Designing a minibinder against an ABC transporter ATP-binding protein

A protein surface that mixes oily side chains with polar and charged ones sets a binder two tasks: it has to shield the nonpolar groups from water, and it has to make up for the hydrogen bonds that polar groups lose when covered. This site is such a surface, built from loops and helices of an ABC transporter ATP-binding protein from Alphaproteobacteria. The binder has 65 residues and faces it with two helices. All structures here are modelled, and every verdict on binding is a prediction drawn from the modelled interface, with nothing measured.

Target sequence: MAGEHNLTRSSSSSATLPDTVILSVENLDVCFAPDAANPVRAVKNVSLQISHGETLALVGESGSGKSVTAMTIMRLTEFDGARITGGRILMRMKDHSIVDLTKLSDKRIEALRGFELSIVFQDPMSSLNPVFTVADQIMEAVIRHQKKTAREARQIALNVLKLVRVPDAERRLDQYPHQLSGGMRQRVMIAMALACRPSLMILDEPTTALDVTIQAQILDLVRALQREIGMAVLFITHDMGVVAEIADRVCVMLKGEIVETGPVHDIFNNPKHRYTRALISAVPRLGSMADKQGPEKFPLLVYEEEQALTGAAQ

Starting binder: MKRKFKFKSYEEALEAIIELLKRAQKYEEKILKSNNPKNRRKYDELMSDLDEAIKIARKFYDEER

Computed backbone of the complex, before any changes:
């Protein structure tokens, strides 16, 4: 049988996207246990787009639907009893074809994971297989998707470990995940996600479990990778300080819906939704425009009181 | 501890590895909060146990393939 075949030629030609758009989530609905007495609508009519070379931050507190949205783009929520009940997810492939990810067979989406799109999960211990070395895991993706020899795949794994700034990368290739520090495990997860140079990388709370110094290093790394590779990035976090450091645009999610979206500077300088303002006020200081001129009232009680009275005092 | 592992299958070894990883994570957190050298020593013992358990799991995995 001939090598790389035209197996994908005929199935993805019917949809279009603007030339700069890599991913378009359109009116997505996702429901857990949809046939049960109390189904859970985790994602409700969500639409977002990510362009080539753009970092979109998807933000909200736990339960907002942000991780479910990410997992649904990867077609991974199905394993937890979720169903896509509406909408579509269009993605531009490396060969420039446009594919609706919601309509792919299990085999076809499996072929795309790690090659066209990839995800970095929050917990390295749940993402890295503890009985395989770093090399085993990176090489598996390379060999599977790119038809490389083991020698070629090991060289790619070495190069990607250097790309994510792992010191002594040659030796680290032969280590197991538990032999790495937490920051190194995070870098290895990013390396695995980058190994086949995907068009879209999703980072699901990648710095939440890290201390401040290592968080800063990972954020610097992601910024550098974004500039070097130019891929589309979906960055999921609840930390608005992280958003200020990494995002071009922001989508704010609450209870399964997007309640506000816009360029990062507009979100921080002119937040419109009450929830967005609350998220920003919980970040004391620092990265935002700190033009506060006077002493501030206690925001919790005064805020509720002002909302109830509306137009009382200012 | 690692010298006393008597796993009878890959699955049994994997379950033990997962439990050891959970314990190691807890001690890693304790080390960040405290300078108690007993926490570091226990962490190092868990890492040694993981090395041994993983070697045994790999032997089962390789023999089954």
């Amino acid at each position: 049988m001939a090598g790389e075949h035209n197996l994908t030629r005929s199935s993805s030609s019917s949809a279009t996207l603007p030339d700069t758009v890599i991913l378009s989530v359109e009116n997505l609905d996702v429901c857990f246990a949809p046939d049960a007495a109390n189904p859970v609508r985790a994602v409700k009519n969500v639409s977002l787009q990510i362009s080539h070379g753009e970092t979109l931050a998807l933000v909200g507190e736990s339960g907002s639907g942000k991780s479910v949205t990410a997992m649904t783009i990867m077609r991974l929520t199905e394993f937890d009893g979720a169903r896509i009940t509406g909408g579509r997810i269009l993605m531009r492939m490396k060969d420039h074809s446009i594919v609706d990810l919601t309509k792919l067979s299990d085999k076809r989406i499996e072929a795309l994971r790690g090659f066209e799109l990839s995800i970095v999960f929050q917990d390295p211990m749940s993402s890295l297989n503890p009985v395989f070395t770093v090399a085993d895991q990176i090489m598996e993706a390379v060999i599977r998707h790119q038809k490389k020899t083991a020698r070629e795949a090991r060289q790619i794994a070495l190069n990607v470990l250097k790309l994510v700034r792992v010191p002594d990368a040659e030796r680290r290739l032969d280590q197991y995940p538990h032999q790495l520090s937490g920051g190194m495990r995070q870098r290895v997860m990013i390396a695995m996600a980058l190994a086949c140079r995907p068009s879209l990388m999703i980072l699901d709370e990648p710095t939440t479990a890290l201390d401040v110094t290592i968080q800063a290093q990972i954020l610097d790394l992601v910024r550098a990778l974004q500039r070097e590779i130019g891929m589309a990035v979906l960055f999921i976090t609840h930390d608005m300080g992280v958003v200020a450091e990494i995002a071009d645009r922001v989508c704010v999610m609450l209870k399964g819906e997007i309640v506000e979206t816009g360029p990062v500077h507009d979100i921080f300088n002119n937040p419109k939704h009450r929830y967005t303002r609350a998220l920003i006020s919980a970040v004391p200081r620092l990265g935002s425009m700190a033009d506060k001129q006077g002493p501030e009232k206690f925001p919790l009680l005064v805020y509720e009181e002002e909302q109830a009275l509306t137009g009382a005092a200012q | 501890m690692k010298r006393k592992f008597k796993f009878k299958s890959y699955e049994e070894a994997l379950e033990a590895i997962i439990e050891l990883l959970k314990r190691a994570q807890k001690y890693e957190e304790k080390i960040l909060k405290s300078n108690n050298p007993k926490n570091r020593r226990k962490y190092d013992e868990l890492m040694s146990d993981l090395d041994e358990a993983i070697k045994i799991a790999r032997k089962f995995y390789d023999e089954e393939r």

Each mutant is made from the reference, meaning the best design so far, and is compared with it. Swaps are always in the binder.

What does L50G, in helix 2, do to the starting design? Predicted affinity falls. The binder's L50 rests against the target's H178, and with glycine there the model finds no reliable placement for the binder. Glycine has no side chain to cover the histidine ring and also tends to loosen a helix, so either effect could be responsible.

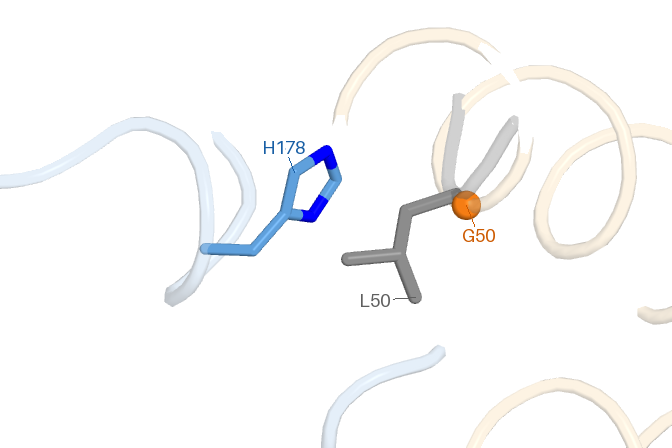
L50G beside the target's H178, with the mutant laid onto the earlier design's pose, the old side chain in gray, the new one in orange and target residues in blue. These views use one predicted model apiece and draw its polar contacts as dashes; some don't hold up in repeat predictions, and the text doesn't count them.

How does L14M, in helix 1, compare? Predicted binding is essentially unchanged. L14 only grazes the target's P130 and V131, whereas the longer methionine settles against both. The added contact brings no clear benefit, perhaps because a flexible side chain gives up freedom when it packs. The reference keeps its leucine.

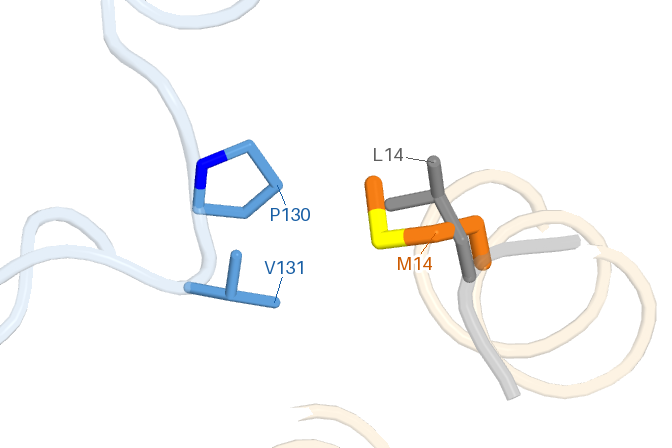
L14M with the target's P130 and V131.

What follows from Y61W, near the end of helix 2? Computed binding stays about level. Tyrosine and tryptophan both lie against the target's F132, and the larger ring system finds no new partner. Either aromatic side chain seems able to cover this phenylalanine, and Y61 stays.

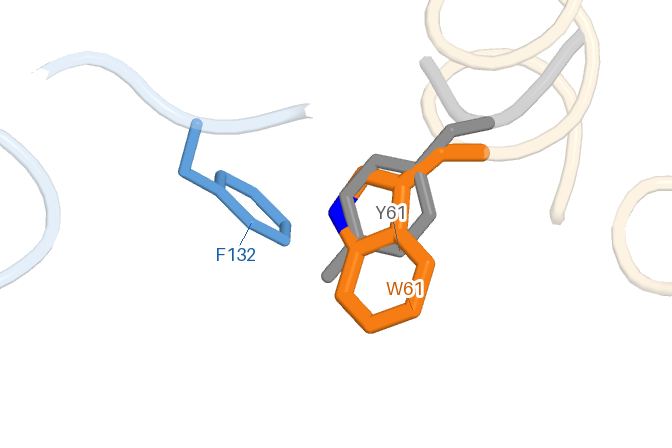
Y61W next to the target's F132.

What happens with R58E, a charge reversal in helix 2? The mutant is predicted to bind more weakly. R58 does several jobs on the target: it donates a hydrogen bond to the V131 backbone, lies along V131 and F132, and forms a salt bridge with D136. Glutamate is shorter, cannot donate that bond and would bring negative charge toward D136. Those changes probably explain why the mutant has no dependable pose.

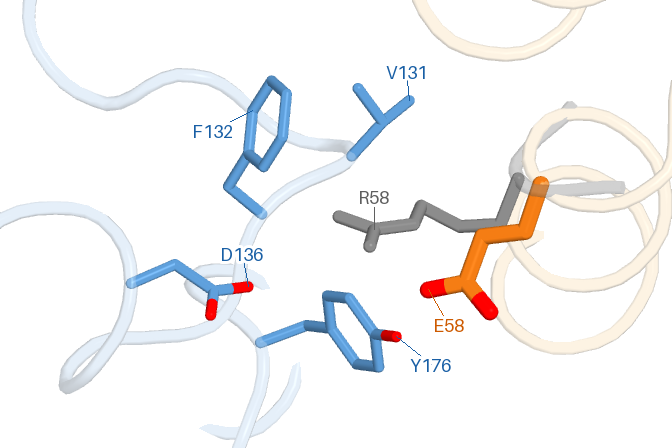
R58E laid onto the earlier design's pose, with the target's V131, F132, D136 and Y176.

How does D51F, in the middle of helix 2, fare? It is a poorer predicted binder. The binder's D51 hydrogen bonds to the target's H178 and Q179. Phenylalanine can make neither bond and puts a bulky ring beside polar groups that would still need partners. The modelled complex becomes uncertain, which suggests that this spot calls for a small polar side chain.

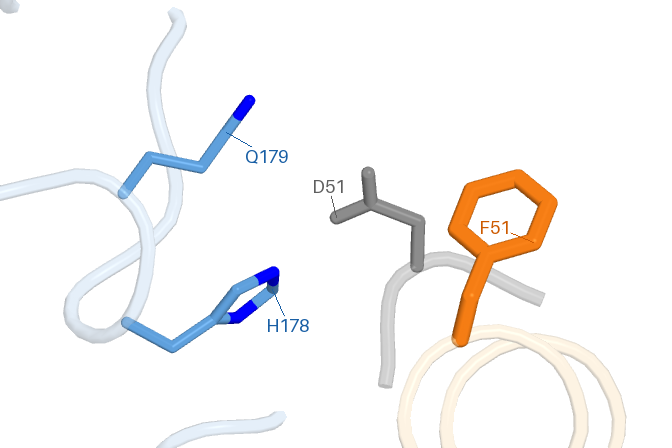
D51F near the target's H178 and Q179.

What is the effect of I54E, one turn further along? Computed binding goes down. I54 sits against the ring of the target's Y176, and with glutamate the binder has no well-defined position. A carboxylate is costly to take out of water, and it also lacks the compact, branched shape of isoleucine. This mutant alone cannot separate charge from shape.

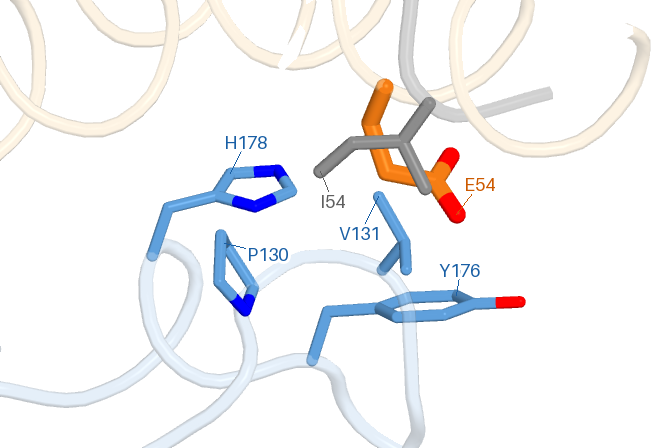
I54E among the target's P130, V131, Y176 and H178.

What about I17F+Y61L, with one swap in each helix? Predicted binding is reduced. In the reference, I17 touches the target's P130 and Y61 covers its F132, but the mutant cannot be placed with confidence. Phenylalanine may be too large at 17, leucine may be a poor substitute for the ring at 61, or both may be true. Since the swaps come together, neither can be singled out.

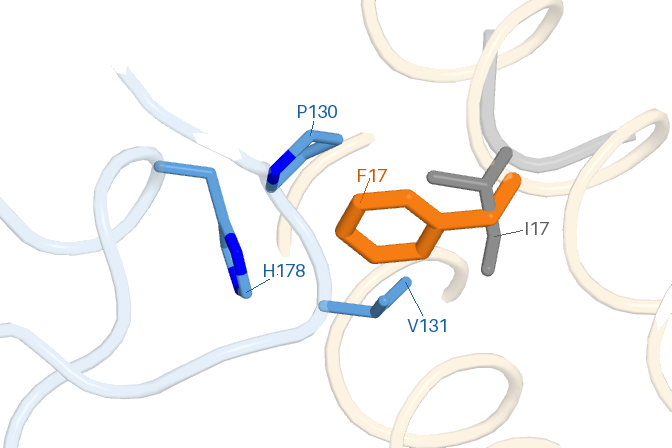
The I17F swap with the target's P130, V131 and H178.

Where does E28D+D51F leave the design? Predicted affinity drops. The binder's E28, in helix 1, forms a salt bridge with the target's R185, and aspartate keeps the charge but shortens the reach. D51F again removes the groups that bond to the target's H178 and Q179, and no trustworthy pose emerges. Because D51F is harmful by itself, this pair says little about E28D.

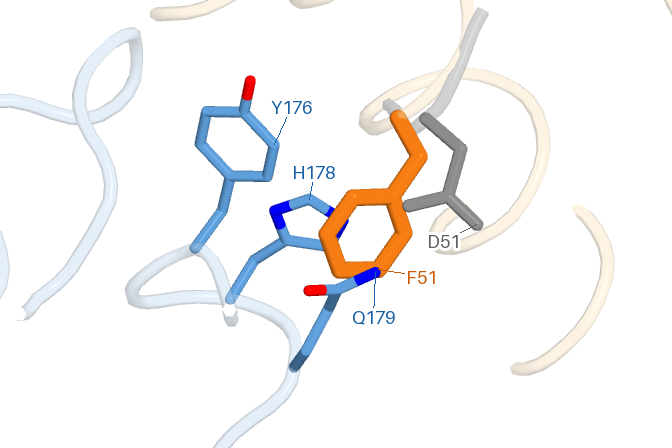
The D51F swap laid onto the earlier design's pose, with the target's Y176, H178 and Q179.

What does L21F, in the middle of helix 1, bring? The mutant is predicted to bind far more tightly. L21 reaches only the target's P130, while phenylalanine keeps that contact and extends to M125, P177, H178 and R185. The binder's A57 also comes to rest on the target's V131. A broad, rigid ring suits proline, methionine and histidine neighbours, and it appears to fill space that leucine leaves open between separate stretches of the target chain. This mutant becomes the reference.

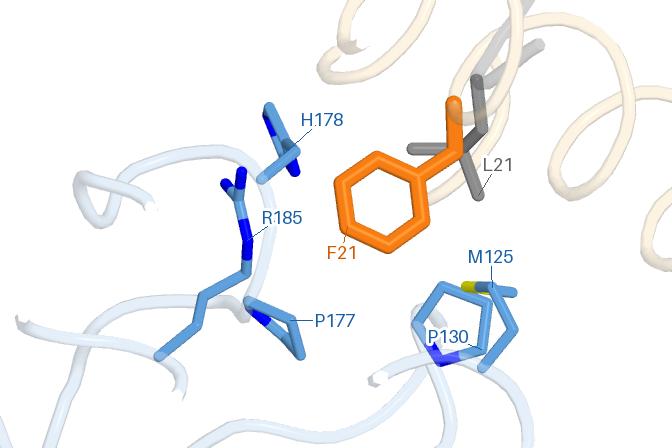
L21F with the target's M125, P130, P177, H178 and R185.

How does the new reference respond to I54L? Predicted affinity falls sharply. I54 now lies against both Y176 and H178 of the target, and with leucine the model no longer settles on a pose. The two side chains have the same size and similar oiliness, but they branch at different carbons. Taken with I54E, this suggests that the position depends on the shape of isoleucine and that being nonpolar is not enough.

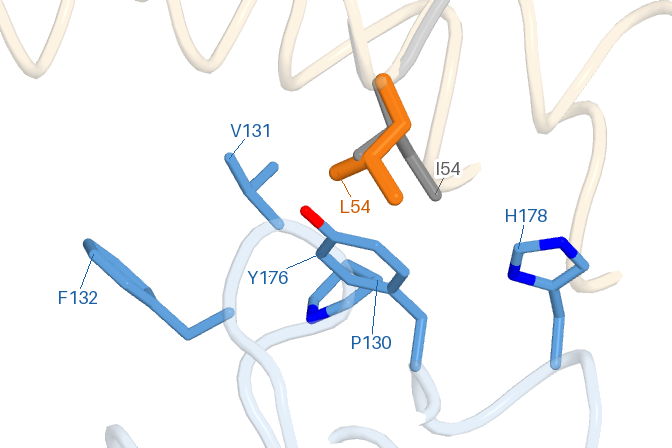
I54L laid onto the earlier design's pose, with the target's P130, V131, F132, Y176 and H178.

What comes of I18A, in helix 1? Predicted binding is reduced. I18 presses on the target's M125, which alanine can hardly reach, and the rest of the interface shifts. The binder's L14 gains the target's V131 and F21 gains P124, but A57 leaves V131, R58 loses its salt bridge to D136, and E28 ends up near the like charge of the target's E305. The isoleucine probably both covers the methionine and helps set how the binder sits.

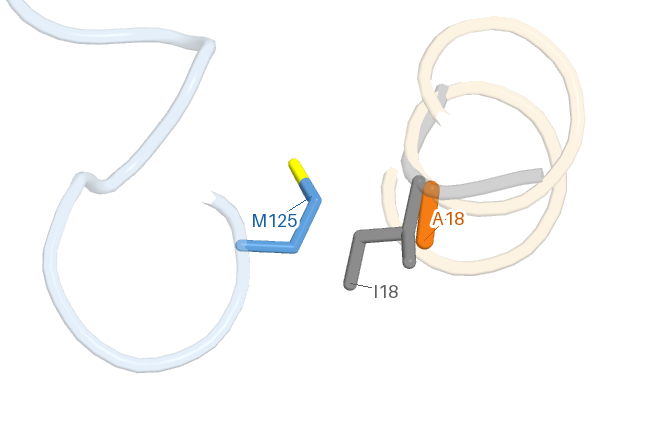
I18A beside the target's M125, with the old binder laid onto the new pose.

What does I17P do in the same helix? It makes a much poorer predicted binder. Proline keeps the contact that I17 has with the target's P130 and adds V131. The binder's I18 and I54 also reach P130, while R58 comes away from the target's F132. These contacts do not account for so large a loss. A likely cause is strain in the binder, since proline lacks the backbone hydrogen that a mid-helix residue needs for bonding.

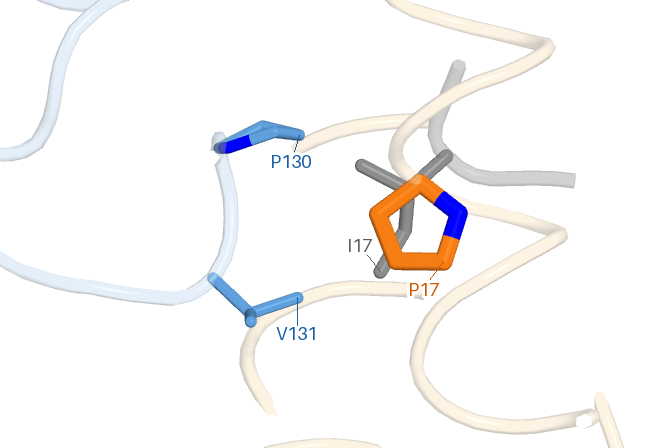
I17P with the target's P130 and V131.

How does F21M+Y61W compare with the reference? Computed binding goes down. M21 still touches the target's M125 and H178 but gives up P130, P177 and R185, and the binder's A57 loses V131. W61 lies on the target's F132 just as tyrosine does. Y61W alone made little difference in the starting design, so the loss of the ring at 21 is the likelier cause, though the pair does not prove it.

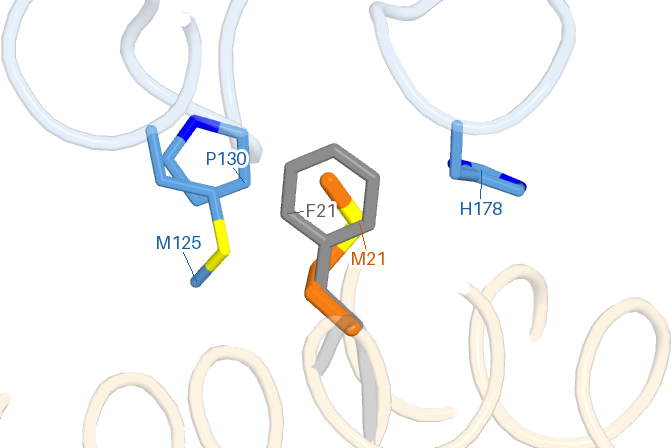
The F21M swap with the target's M125, P130 and H178, the old binder laid onto the new pose.

What is the result of M47Q, in helix 2? Predicted affinity rises. M47 simply leans on the target's H178, whereas glutamine keeps that packing and adds a hydrogen bond to the H178 backbone. An amide of similar length can satisfy a polar group that methionine could only cover, which plausibly explains the gain. The contact between the binder's A57 and the target's V131 disappears, so it seems dispensable. M47Q joins L21F in the reference.

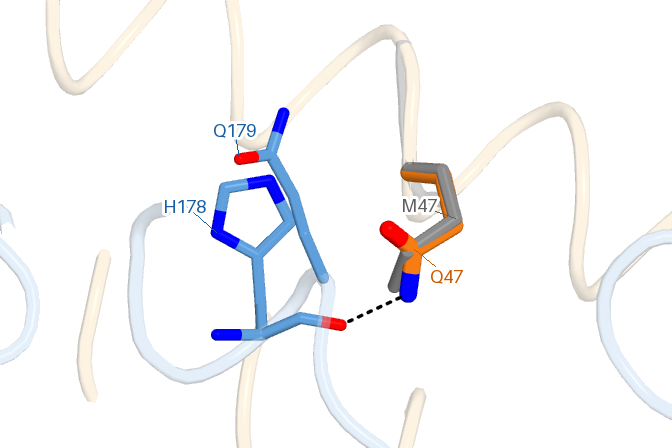
M47Q with the target's H178 and Q179, the old binder laid onto the new pose.

And what of F21M+R40F? This mutant is predicted to bind more weakly. Position 40, in helix 2, has no lasting contact with the target as either arginine or phenylalanine. M21 this time reaches the target's M125, P130, P177 and H178, missing only R185, while the binder's R58 loses its salt bridge to D136. An indirect effect of R40F cannot be excluded. Still, both mutants carrying F21M lose ground, which suggests that a flexible chain fills this space less well than a flat ring, even when it touches similar neighbours.

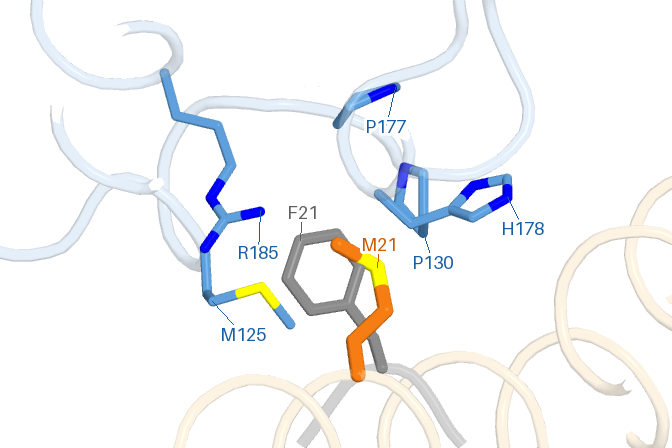
The F21M swap among the target's M125, P130, P177, H178 and R185.

What does Y10F+Q25L, with both swaps in helix 1, change? Predicted binding is improved. F10 sits on the target's V131 as tyrosine does, only without the hydroxyl. Q25 merely brushes the target's P124 and R185, while leucine fits against P124 and M125, a nonpolar pair that suits a hydrocarbon side chain. Elsewhere, the binder's L14 gains contact with V131, and D51 recovers its hydrogen bond to Q179. The more visible change is at 25, but neither swap is tested alone, so the credit belongs to the pair. Both enter the reference.

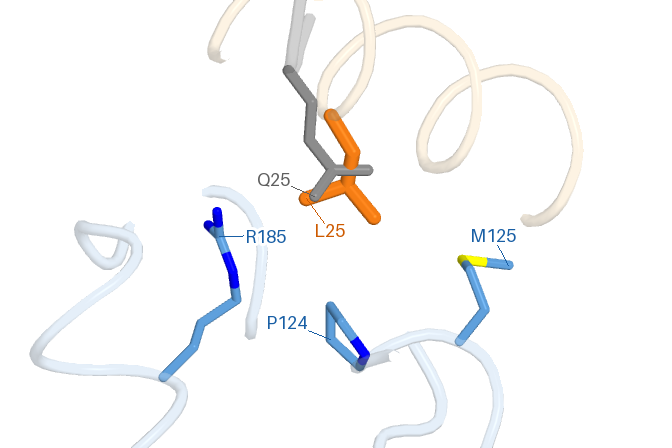
The Q25L swap with the target's P124, M125 and R185.

How does K22R, also in helix 1, turn out? Predicted affinity holds about steady. K22 only skims the target's M125, and arginine lies against it more fully with the same positive charge. As with L14M, firming up a marginal contact makes no clear difference, and the lysine is kept.

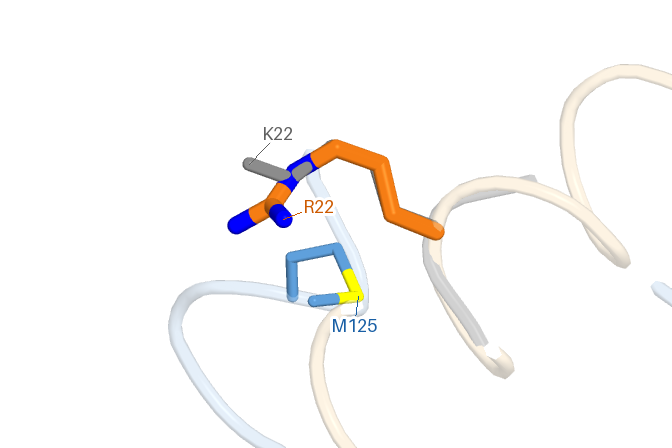
K22R next to the target's M125.

The best design overall carries Y10F+L21F+Q25L+M47Q. It is predicted to bind far more tightly than the starting design, and its interface is modelled with confidence.

Final binder: MKRKFKFKSFEEALEAIIELFKRALKYEEKILKSNNPKNRRKYDELQSDLDEAIKIARKFYDEER

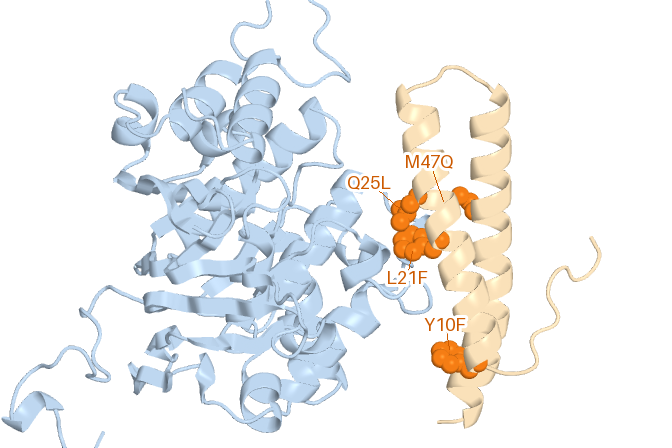
The whole final complex, with the target in pale blue, the binder in pale orange and the side chains that differ from the start as orange spheres.

For this target, the predictions favor a largely nonpolar face on helix 1. Its centre is a phenylalanine at 21, spanning the target's M125, P130, P177 and H178. Around it, isoleucines at 17 and 18 cover P130, V131 and M125, and F10 and L14 meet V131. L25 lies on P124 and M125, though its benefit is seen only together with F10. Beyond this patch, the binder's E28 pairs with the target's R185 and bonds to the G182 backbone, but its importance is never tested alone.

On helix 2, the predictions favor a mix of packing and well-placed polar groups. Glutamine at 47, leucine at 50 and aspartate at 51 surround the target's H178, with the aspartate also bonding to Q179. Isoleucine at 54 fits against V131 and Y176, arginine at 58 links the V131 backbone, F132 and D136, and tyrosine or tryptophan at 61 covers F132.

The changes to avoid, by the same predictions, are proline at 17, stripping back the side chain at 18 or 50, phenylalanine at 51, negative charge at 58, either leucine or glutamate at 54, and probably methionine at 21. Longer side chains at 14 and 22 add contact without raising predicted affinity.